The binder, an antibody Fv, covers a patch of strands and loops on a putative tail fiber protein from Enterobacteriaceae that contains a gp53-like C-terminal domain. The patch is rich in serine, threonine and proline, with an aspartate and a lysine side by side.

Target sequence: MTGVFDSNGYLKIPAIIGGVKKTLIIQWGQGNNTPSATSQTSYPIPFPEKVFQVIPIGFQVAGNQQSFVTLNSTTPLDKFTWNGFFVPGGTAPSLSSQAGQVSCRYIVIGW

Starting design: VH: QVQLVQSGAEVKKPGASVKVSCKAFGYTSENDKVHWVRQAPGQGLEWVGWIKPSNGVTNYAQKFQGRVTMTRDTSISTAYMELSRLRSDDTAVYYCARPKYIEDPLEIWGQGTMVTVSS VL: DIQMTQSPSSVSASVGDRVTIACRASESIENALNWYQQRPGKAPQLLIYAASSLQSGVPSRFSGSGSGTDFTLTINSLQPEDFATYYCQQDYGIRRTFGGGTKLEIK

Modelled complex:
């Protein structure tokens, strides 16, 4: 088994880097914001060694308003943290405090 | 409102195994980890491991590797922890716990299951 | 694994006092530190996550601070219901670990 192809999924890609067997892991999924300032989203599986990059995008779960996200911490091997912002039309962004108002879809690469 | 209800107390002899269940009521995400934490009488909290119900991925504390197995049955919203080759120092209350909104902090706890290991 | 060292192991205090509990990680855990309260005979309850974020329904007299390796839980103006055992716990590593606990007793 080298992966799970689902909405929250991953693919393991074996490689030889500098003569050493290593496994690249690409994962993807979605998390929703919490009622607090900082939201956390767990990867489908933990990375064994290191997270290279988390590529997030804000996704509007409800309503007709804009949303975006900013990353906080991407160093942990099984999760990342982020803030979700709700942007009412024509006004300044505000941090969302309503659970599920902002969703974060992501792709993450590491090994 | 989410609630975790655990199976009842168990008395076991050294060398036996015990399997504790943790059933979720109310809305839960199968992508959220279910953790197991134990507490020996008069002692602190000790993390045993977690399972992610959606894909069955587990991670165990190093001292329990080879003796603990965590499983789940998503059709009945239930997680299990089985501890084998029991010894007297495994006597403890075993809790299941999980997040609710925040995907890692243990927001919701079961009532605990007392496991007593005695000869 | 990341070891969490909690101090003091116990503290005696009076209602109205300010209490500070320390937690130290064996390596940097950024802000991935949670605090739990456990009253006798009860399951633990989350107080603080991400080092300083207050869980919904937790009184404002509780606060958390710190990052990296050194963390503090502060309880301002102790109330009778605050006499309990407090645990820190890191969730930076895949394998979580708890501190040894701090028992807060009435003087």
């Amino acid at each position: 088994m080298t992966g799970v192809f689902d909405s929250n999924g991953y693919l393991k890609i074996p490689a030889i880097i500098g003569g050493v067997k290593k496994t690249l892991i690409i994962q993807w999924g979605q998390g929703n914001n919490t009622p607090s300032a900082t939201s956390q989203t767990s990867y489908p599986i933990p990375f064994p060694e290191k997270v290279f990059q988390v590529i997030p995008i804000g996704f509007q779960v409800a309503g007709n308003q804009q949303s975006f996200v900013t990353l906080n911490s991407t160093t942990p091997l099984d999760k990342f943290t982020w803030n979700g912002f709700f942007v009412p039309g024509g006004t300044a962004p505000s941090l969302s405090s309503q659970a599920g108002q902002v969703s974060c879809r992501y792709i993450v690469i590491g090994w | 409102q989410v609630q975790l209800v655990q199976s009842g107390a168990e008395v076991k002899k050294p060398g036996a195994s015990v399997k504790v269940s943790c059933k979720a009521f109310g809305y839960t995400s199968e992508n959220d980890k279910v953790h197991w934490v134990r507490q020996a009488p008069g002692q602190g909290l000790e993390w045993v491991g977690w399972i992610k119900p959606s894909n069955g991925v587990t991670n165990y504390a190093q001292k329990f590797q080879g003796r603990v197995t965590m499983t789940r049955d998503t059709s009945i919203s239930t997680a299990y922890m089985e501890l084998s080759r029991l010894r007297s120092d495994d006597t403890a209350v075993y809790y299941c716990a999980r997040p609710k909104y925040i995907e890692d902090p243990l927001e919701i706890w079961g009532q605990g299951t007392m496991v007593t290991v005695s000869s | 694994d990341i070891q969490m060292t909690q101090s003091p192991s116990s503290v005696s205090a009076s209602v109205g006092d300010r209490v500070t509990i320390a937690c130290r990680a064996s390596e940097s855990i950024e802000n991935a530190l949670n605090w739990y309260q456990q009253r006798p005979g009860k399951a633990p309850q989350l107080l603080i996550y991400a080092a300083s974020s207050l869980q919904s329904g937790v009184p404002s007299r509780f606060s958390g601070s710190g990052s990296g390796t050194d963390f503090t839980l502060t309880i301002n103006s102790l109330q009778p219901e605050d006499f309990a055992t407090y645990y820190c716990q890191q969730d930076y590593g895949i394998r979580r670990t708890f501190g040894g606990g701090t028992k807060l007793e009435i003087k």

Nothing here has been measured: all structures and binding effects are a model's predictions. Antibody residues are marked heavy or light, and all others are the target's. Numbering runs sequentially along each chain.

## Candidate 1

Heavy Ile102→Glu replaces a CDR-H3 side chain resting against Thr34 and Gln40. The edit is predicted to diminish binding sharply, and no reliable pose emerges. A further acid beside heavy Glu103 and heavy Asp104 may concentrate too much negative charge in this loop.

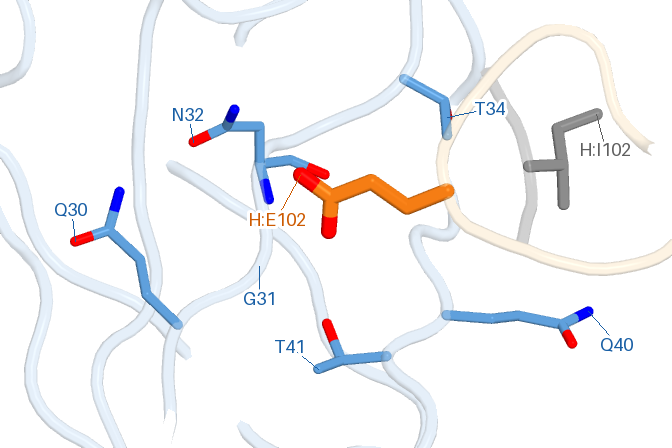
Heavy Ile102→Glu laid onto the earlier pose near Thr34 and Gln40, with the old side chain gray, the new orange and target residues blue. These views use one predicted model apiece and draw its polar contacts as dashes; a bond that most other predictions lack is treated as absent in the text.

## Candidate 2

In heavy Glu103→Leu/light Tyr92→Met, the original glutamate lies against Gln40 and Thr41 and hydrogen-bonds to the Ser42 backbone, while the tyrosine covers Thr75 and Pro76. This candidate is predicted to bind more weakly. Its placement is uncertain, and either edit could be responsible.

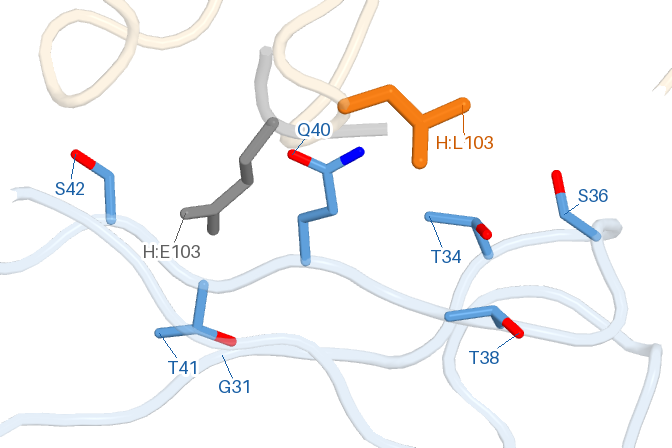
Heavy Glu103→Leu beside Gln40, Thr41 and Ser42.

## Candidate 3

Heavy Lys33→Leu alters a CDR-H1 residue that hydrogen-bonds to Ser42 and forms a salt bridge with Asp78. Predicted binding falls steeply. There is no dependable structure to inspect, but leucine can make neither polar interaction, which probably explains the loss.

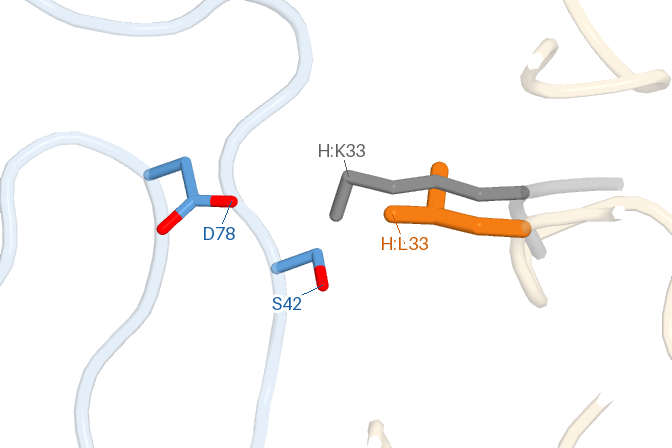
Heavy Lys33→Leu with Ser42 and Asp78.

## Candidate 4

Light Tyr49→Arg changes a framework residue that leans on Ser36 and hydrogen-bonds to it. The model predicts much weaker binding and settles on no clear pose. A flexible, charged chain may be a poor substitute for a polar ring here.

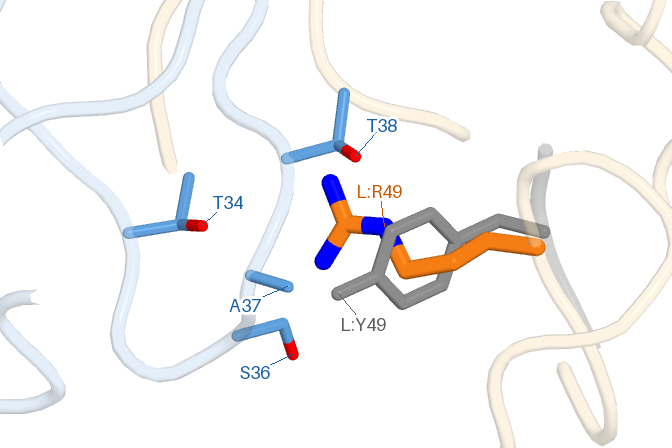
Light Tyr49→Arg laid onto the earlier pose near Ser36.

## Candidate 5

Heavy Lys33→Glu/light Arg96→Trp replaces both salt-bridge partners of Asp78, the lysine also being bonded to Ser42. Together the edits are predicted to diminish binding greatly. The geometry is unresolved, but Asp78 would plausibly face a repelling acid with no positive partner left.

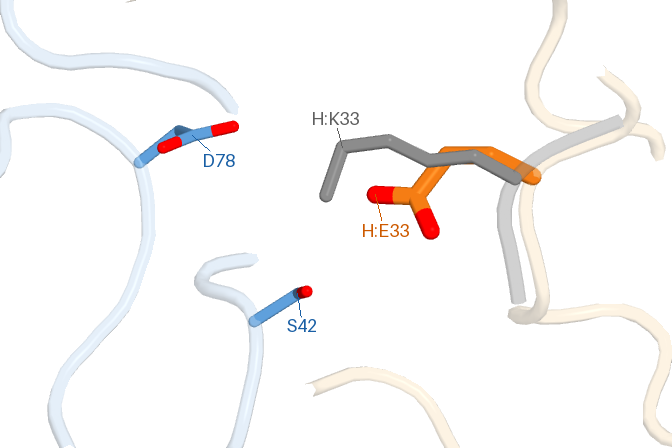
Heavy Lys33→Glu laid onto the earlier pose beside Ser42 and Asp78.

## Candidate 6

Heavy Asn31→Gln/light Tyr92→Asn changes an asparagine that grazes Asn8 and the tyrosine over Thr75 and Pro76. The candidate is predicted to bind far more weakly, with no trustworthy pose. Losing the ring against proline is a likely cause, though the edits are not tested separately. The start remains the working design.

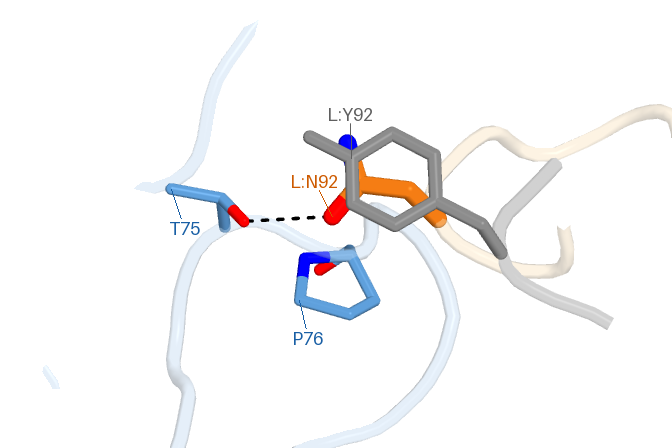
Light Tyr92→Asn with Thr75 and Pro76.

## Candidate 7

Heavy Glu103→Gly removes the side chain that meets Gln40, Thr41 and the Ser42 backbone. This is predicted to boost binding greatly, and the candidate becomes the working design.

Glycine only brushes Gln40, but the backbones of heavy Tyr101 and heavy Ile102 gain hydrogen bonds to Thr34 and the Gln40 backbone, respectively, and heavy Lys52 bonds to Ser42. Heavy Tyr101 eases off Pro35, and light Tyr49 loses its bond to Ser36. Shedding the charge may let the loop settle better: a residue with many contacts can still be a burden.

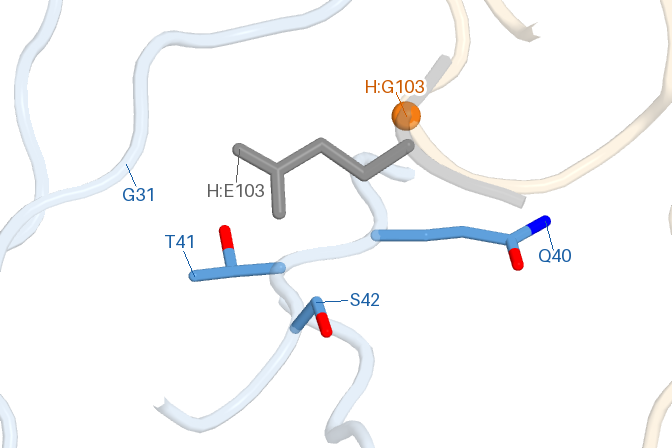
Heavy Glu103→Gly near Gln40, Thr41 and Ser42.

## Candidate 8

Light Ala32→Phe enlarges a CDR-L1 residue with no lasting target contact. The result is predicted to bind more tightly, and the edit is kept. The ring lies against Ser73, Pro76, Lys79 and Thr81. Filling this space apparently outweighs losing the recent bonds to Ser42 and Thr34 and the contact between heavy Tyr101 and Ala99.

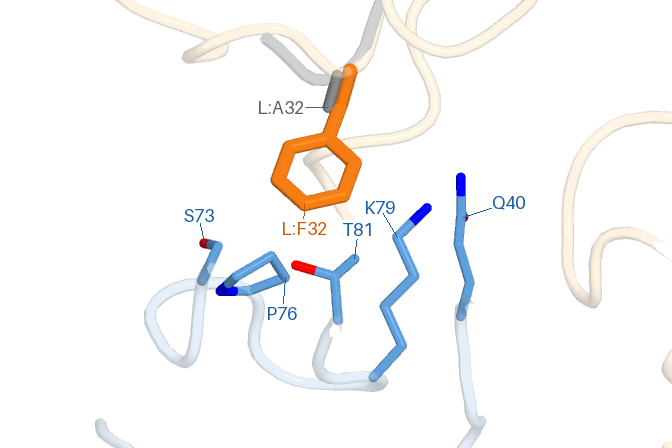
Light Ala32→Phe among Ser73, Pro76, Lys79 and Thr81.

## Candidate 9

In heavy Gly103→Asp/light Glu30→Asp, the glycine skims Gln40 and Ser42, and the glutamate hydrogen-bonds to Ser73 and Thr75. Much weaker binding is predicted, so the pair is set aside. Heavy Asp103 rests on Gln40, while the shorter light Asp30 bonds only to Ser73. Both the restored CDR-H3 charge and the shorter reach may contribute.

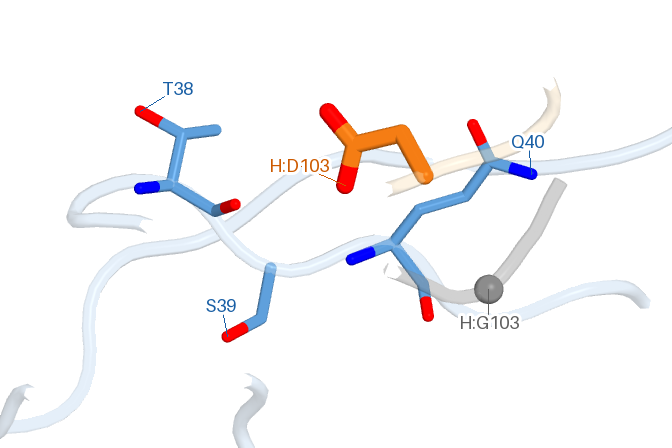
Heavy Gly103→Asp beside Thr38, Ser39 and Gln40.

## Candidate 10

Light Tyr49→His replaces a ring that, in the current working design, both touches Ser36 and bonds to it. Predicted binding is about the same, and tyrosine stays. Histidine retains the hydrogen bond, suggesting that a smaller polar ring can serve where arginine does not.

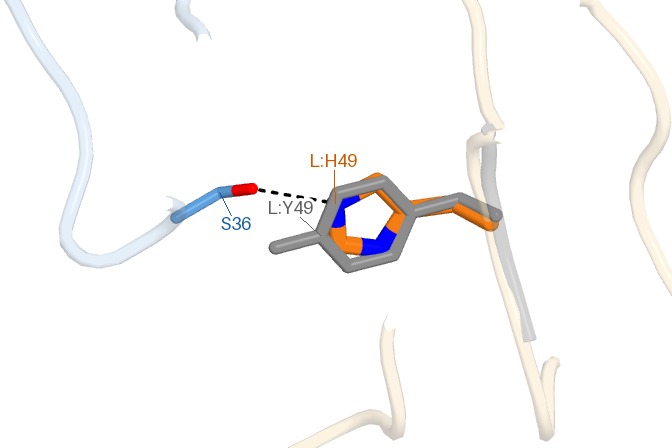
Light Tyr49→His with Ser36.

## Candidate 11

Light Glu30→Ile/light Asp91→Asn neutralizes the acid bonded to Ser73 and Thr75 and the acid salt-bridged to Lys79. The pair is predicted to diminish binding severely. Light Ile30 merely rests on Thr75. Light Asn91 keeps a backbone bond to Lys79, lies against it and bonds to Gln40, which seemingly cannot repay the lost salt bridge and hydroxyl contacts.

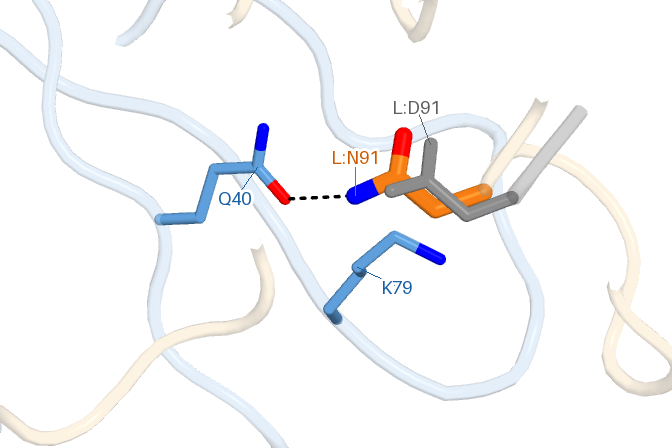
Light Asp91→Asn with Gln40 and Lys79.

## Candidate 12

Heavy Ile102→Tyr/heavy Gly103→His changes residues in glancing contact with Thr34, Gln40 and Ser42. The model predicts little change in binding, and neither edit is kept. Both rings only graze Gln40. This tolerance of bulk suggests that the trouble with heavy Glu103 is more its charge than its size.

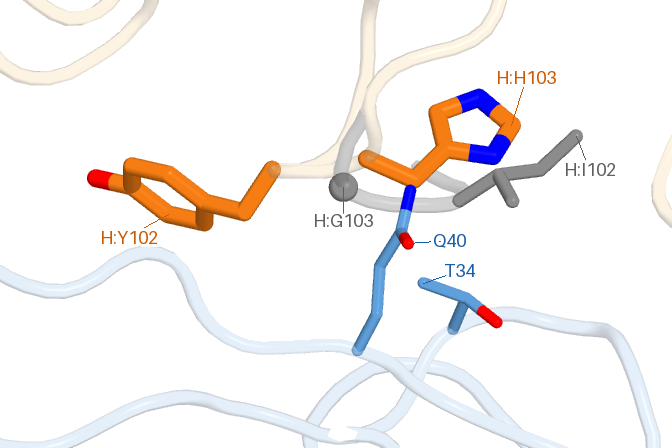
Heavy Ile102→Tyr/heavy Gly103→His near Thr34 and Gln40.

## Candidate 13

Light Asp91→Leu alters the CDR-L3 residue holding Lys79 by a salt bridge and a backbone hydrogen bond. This candidate is predicted to bind more weakly. The backbone bond survives, pointing to the missing charge pair as the likely cost, although heavy Lys52 also loosens against Pro44.

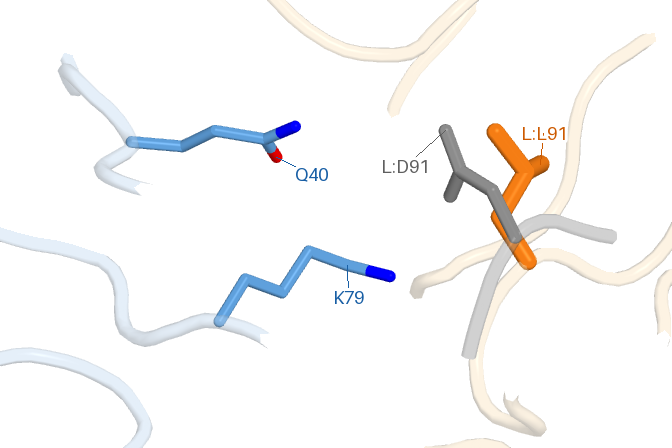
Light Asp91→Leu with Gln40 and Lys79.

## Candidate 14

Heavy Tyr101→Trp enlarges a ring that now only skims Thr34 and Pro35. Predicted binding holds steady, and the working design stands. Tryptophan settles against Ala99, a contact perhaps too peripheral to matter much.

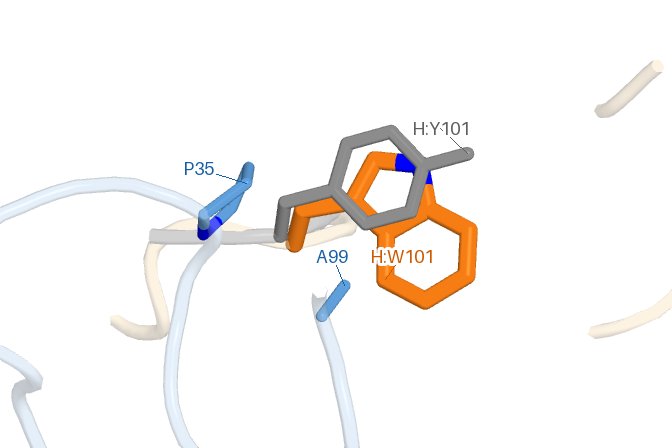
Heavy Tyr101→Trp near Pro35 and Ala99.

## Candidate 15

Heavy Lys52→Trp replaces a CDR-H2 lysine that rests on Pro44 and hydrogen-bonds to the backbone of Tyr43 and Pro44. The edit is predicted to diminish binding. Tryptophan spreads over Ser42, Tyr43 and Pro44 without those bonds, so this stretch appears to prefer a flexible hydrogen-bond donor to broad cover.

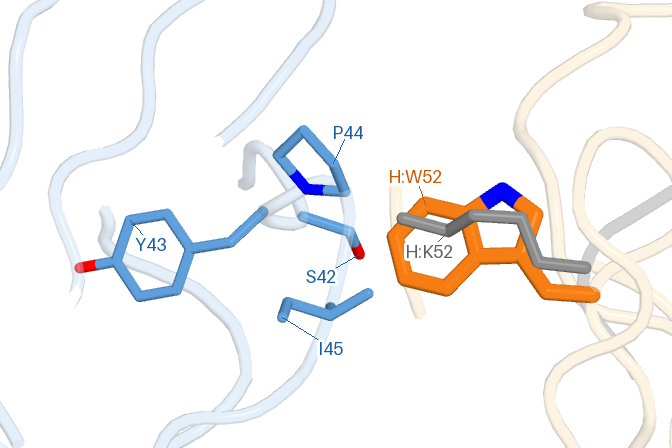
Heavy Lys52→Trp along Ser42, Tyr43 and Pro44.

## Candidate 16

Heavy Tyr101→Phe takes the hydroxyl off the ring bordering Thr34 and Pro35. Binding is predicted to be essentially unchanged, so tyrosine remains. Phenylalanine sits against Pro35, and the hydroxyl seems dispensable.

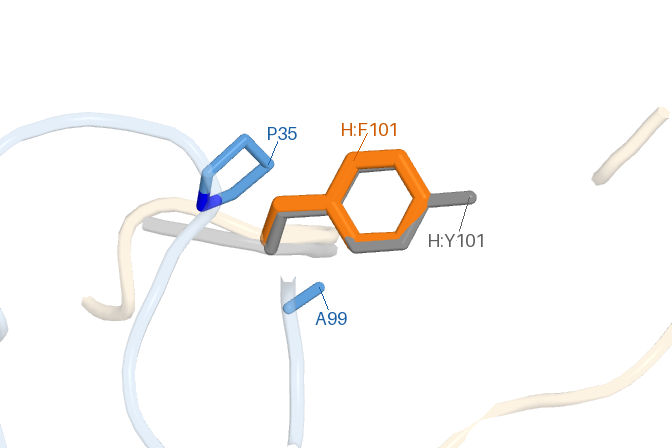
Heavy Tyr101→Phe near Pro35 and Ala99.

## Candidate 17

Heavy Trp50→His shrinks the CDR-H2 ring lying on Pro46. The candidate is predicted to bind about as tightly and is not carried forward. Histidine makes no persistent target contact, which suggests that the tryptophan's packing contributes little.

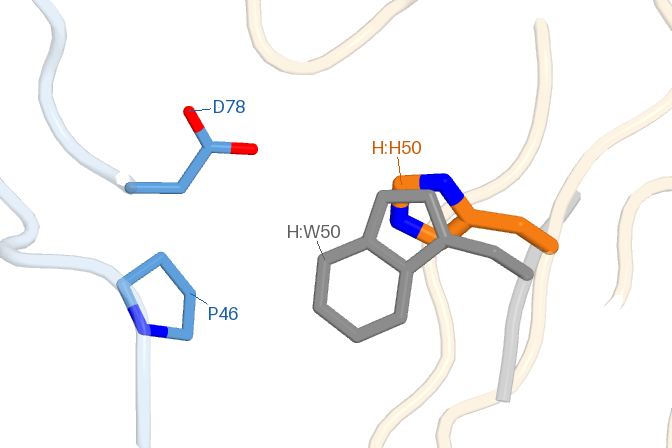
Heavy Trp50→His with Pro46 and Asp78.

## Candidate 18

In heavy Ile102→Glu/light Ile94→Val, the first isoleucine brushes Thr34 and Gln40, and the second nestles against Pro46, Leu77 and Asp78. The pair is predicted to boost binding, and both edits are kept.

Valine preserves the same contacts, while glutamate lightly touches Gly31, Thr34 and Gln40 through Ser42. Heavy Tyr101 settles onto Thr34 and Ala99, and heavy Lys52 releases Pro44. These shifts do not clearly explain the gain, and neither edit can take sole credit. Heavy Ile102→Glu, so costly in candidate 1, may be acceptable now because the neighboring heavy Glu103 is gone.

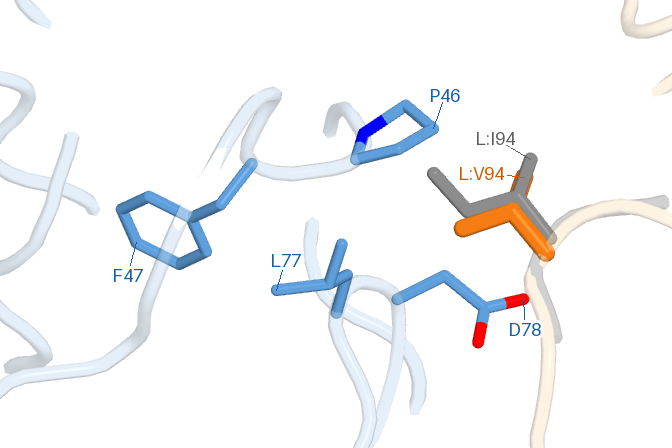
Light Ile94→Val beside Pro46, Leu77 and Asp78.

## The resulting design

Candidate 18 is the best overall and is predicted to bind far more tightly than the start, in a confidently modelled pose. It carries heavy Ile102→Glu/heavy Glu103→Gly/light Ala32→Phe/light Ile94→Val.

Final sequence: VH: QVQLVQSGAEVKKPGASVKVSCKAFGYTSENDKVHWVRQAPGQGLEWVGWIKPSNGVTNYAQKFQGRVTMTRDTSISTAYMELSRLRSDDTAVYYCARPKYEGDPLEIWGQGTMVTVSS VL: DIQMTQSPSSVSASVGDRVTIACRASESIENFLNWYQQRPGKAPQLLIYAASSLQSGVPSRFSGSGSGTDFTLTINSLQPEDFATYYCQQDYGVRRTFGGGTKLEIK

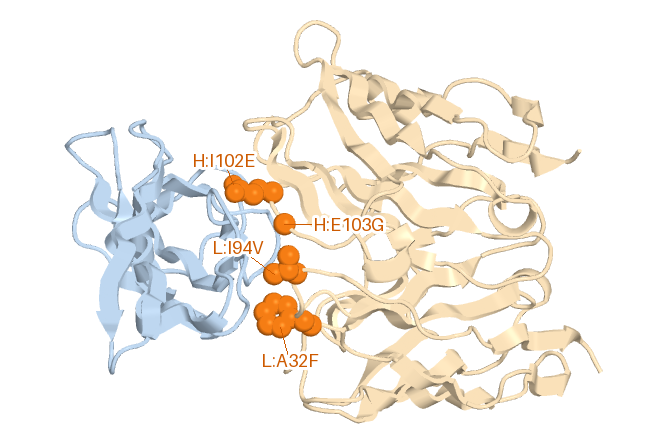
The whole final complex, with the target pale blue, the binder pale orange and side chains that differ from the start as orange spheres.

The predictions favor a binder that complements the target's adjacent charges: heavy Lys33 and light Arg96 for Asp78, and light Asp91 for Lys79. They also favor an aromatic ring at light 32 against Pro76 and its surroundings, a flexible donor at heavy 52 for the Tyr43 backbone, and a polar ring at light 49 for Ser36. Paired edits give less direct support to a long acid at light 30, tyrosine at light 92 and a branched hydrophobic residue at light 94. Heavy 50 and heavy 101 tolerate other rings.

The model disfavors trading the salt bridges or the heavy Lys52 hydrogen bonding for hydrophobic bulk, and placing arginine at light 49. In CDR-H3, the features to avoid appear to be an acid at heavy 103 and a continuous run of acids from heavy 102 to 104.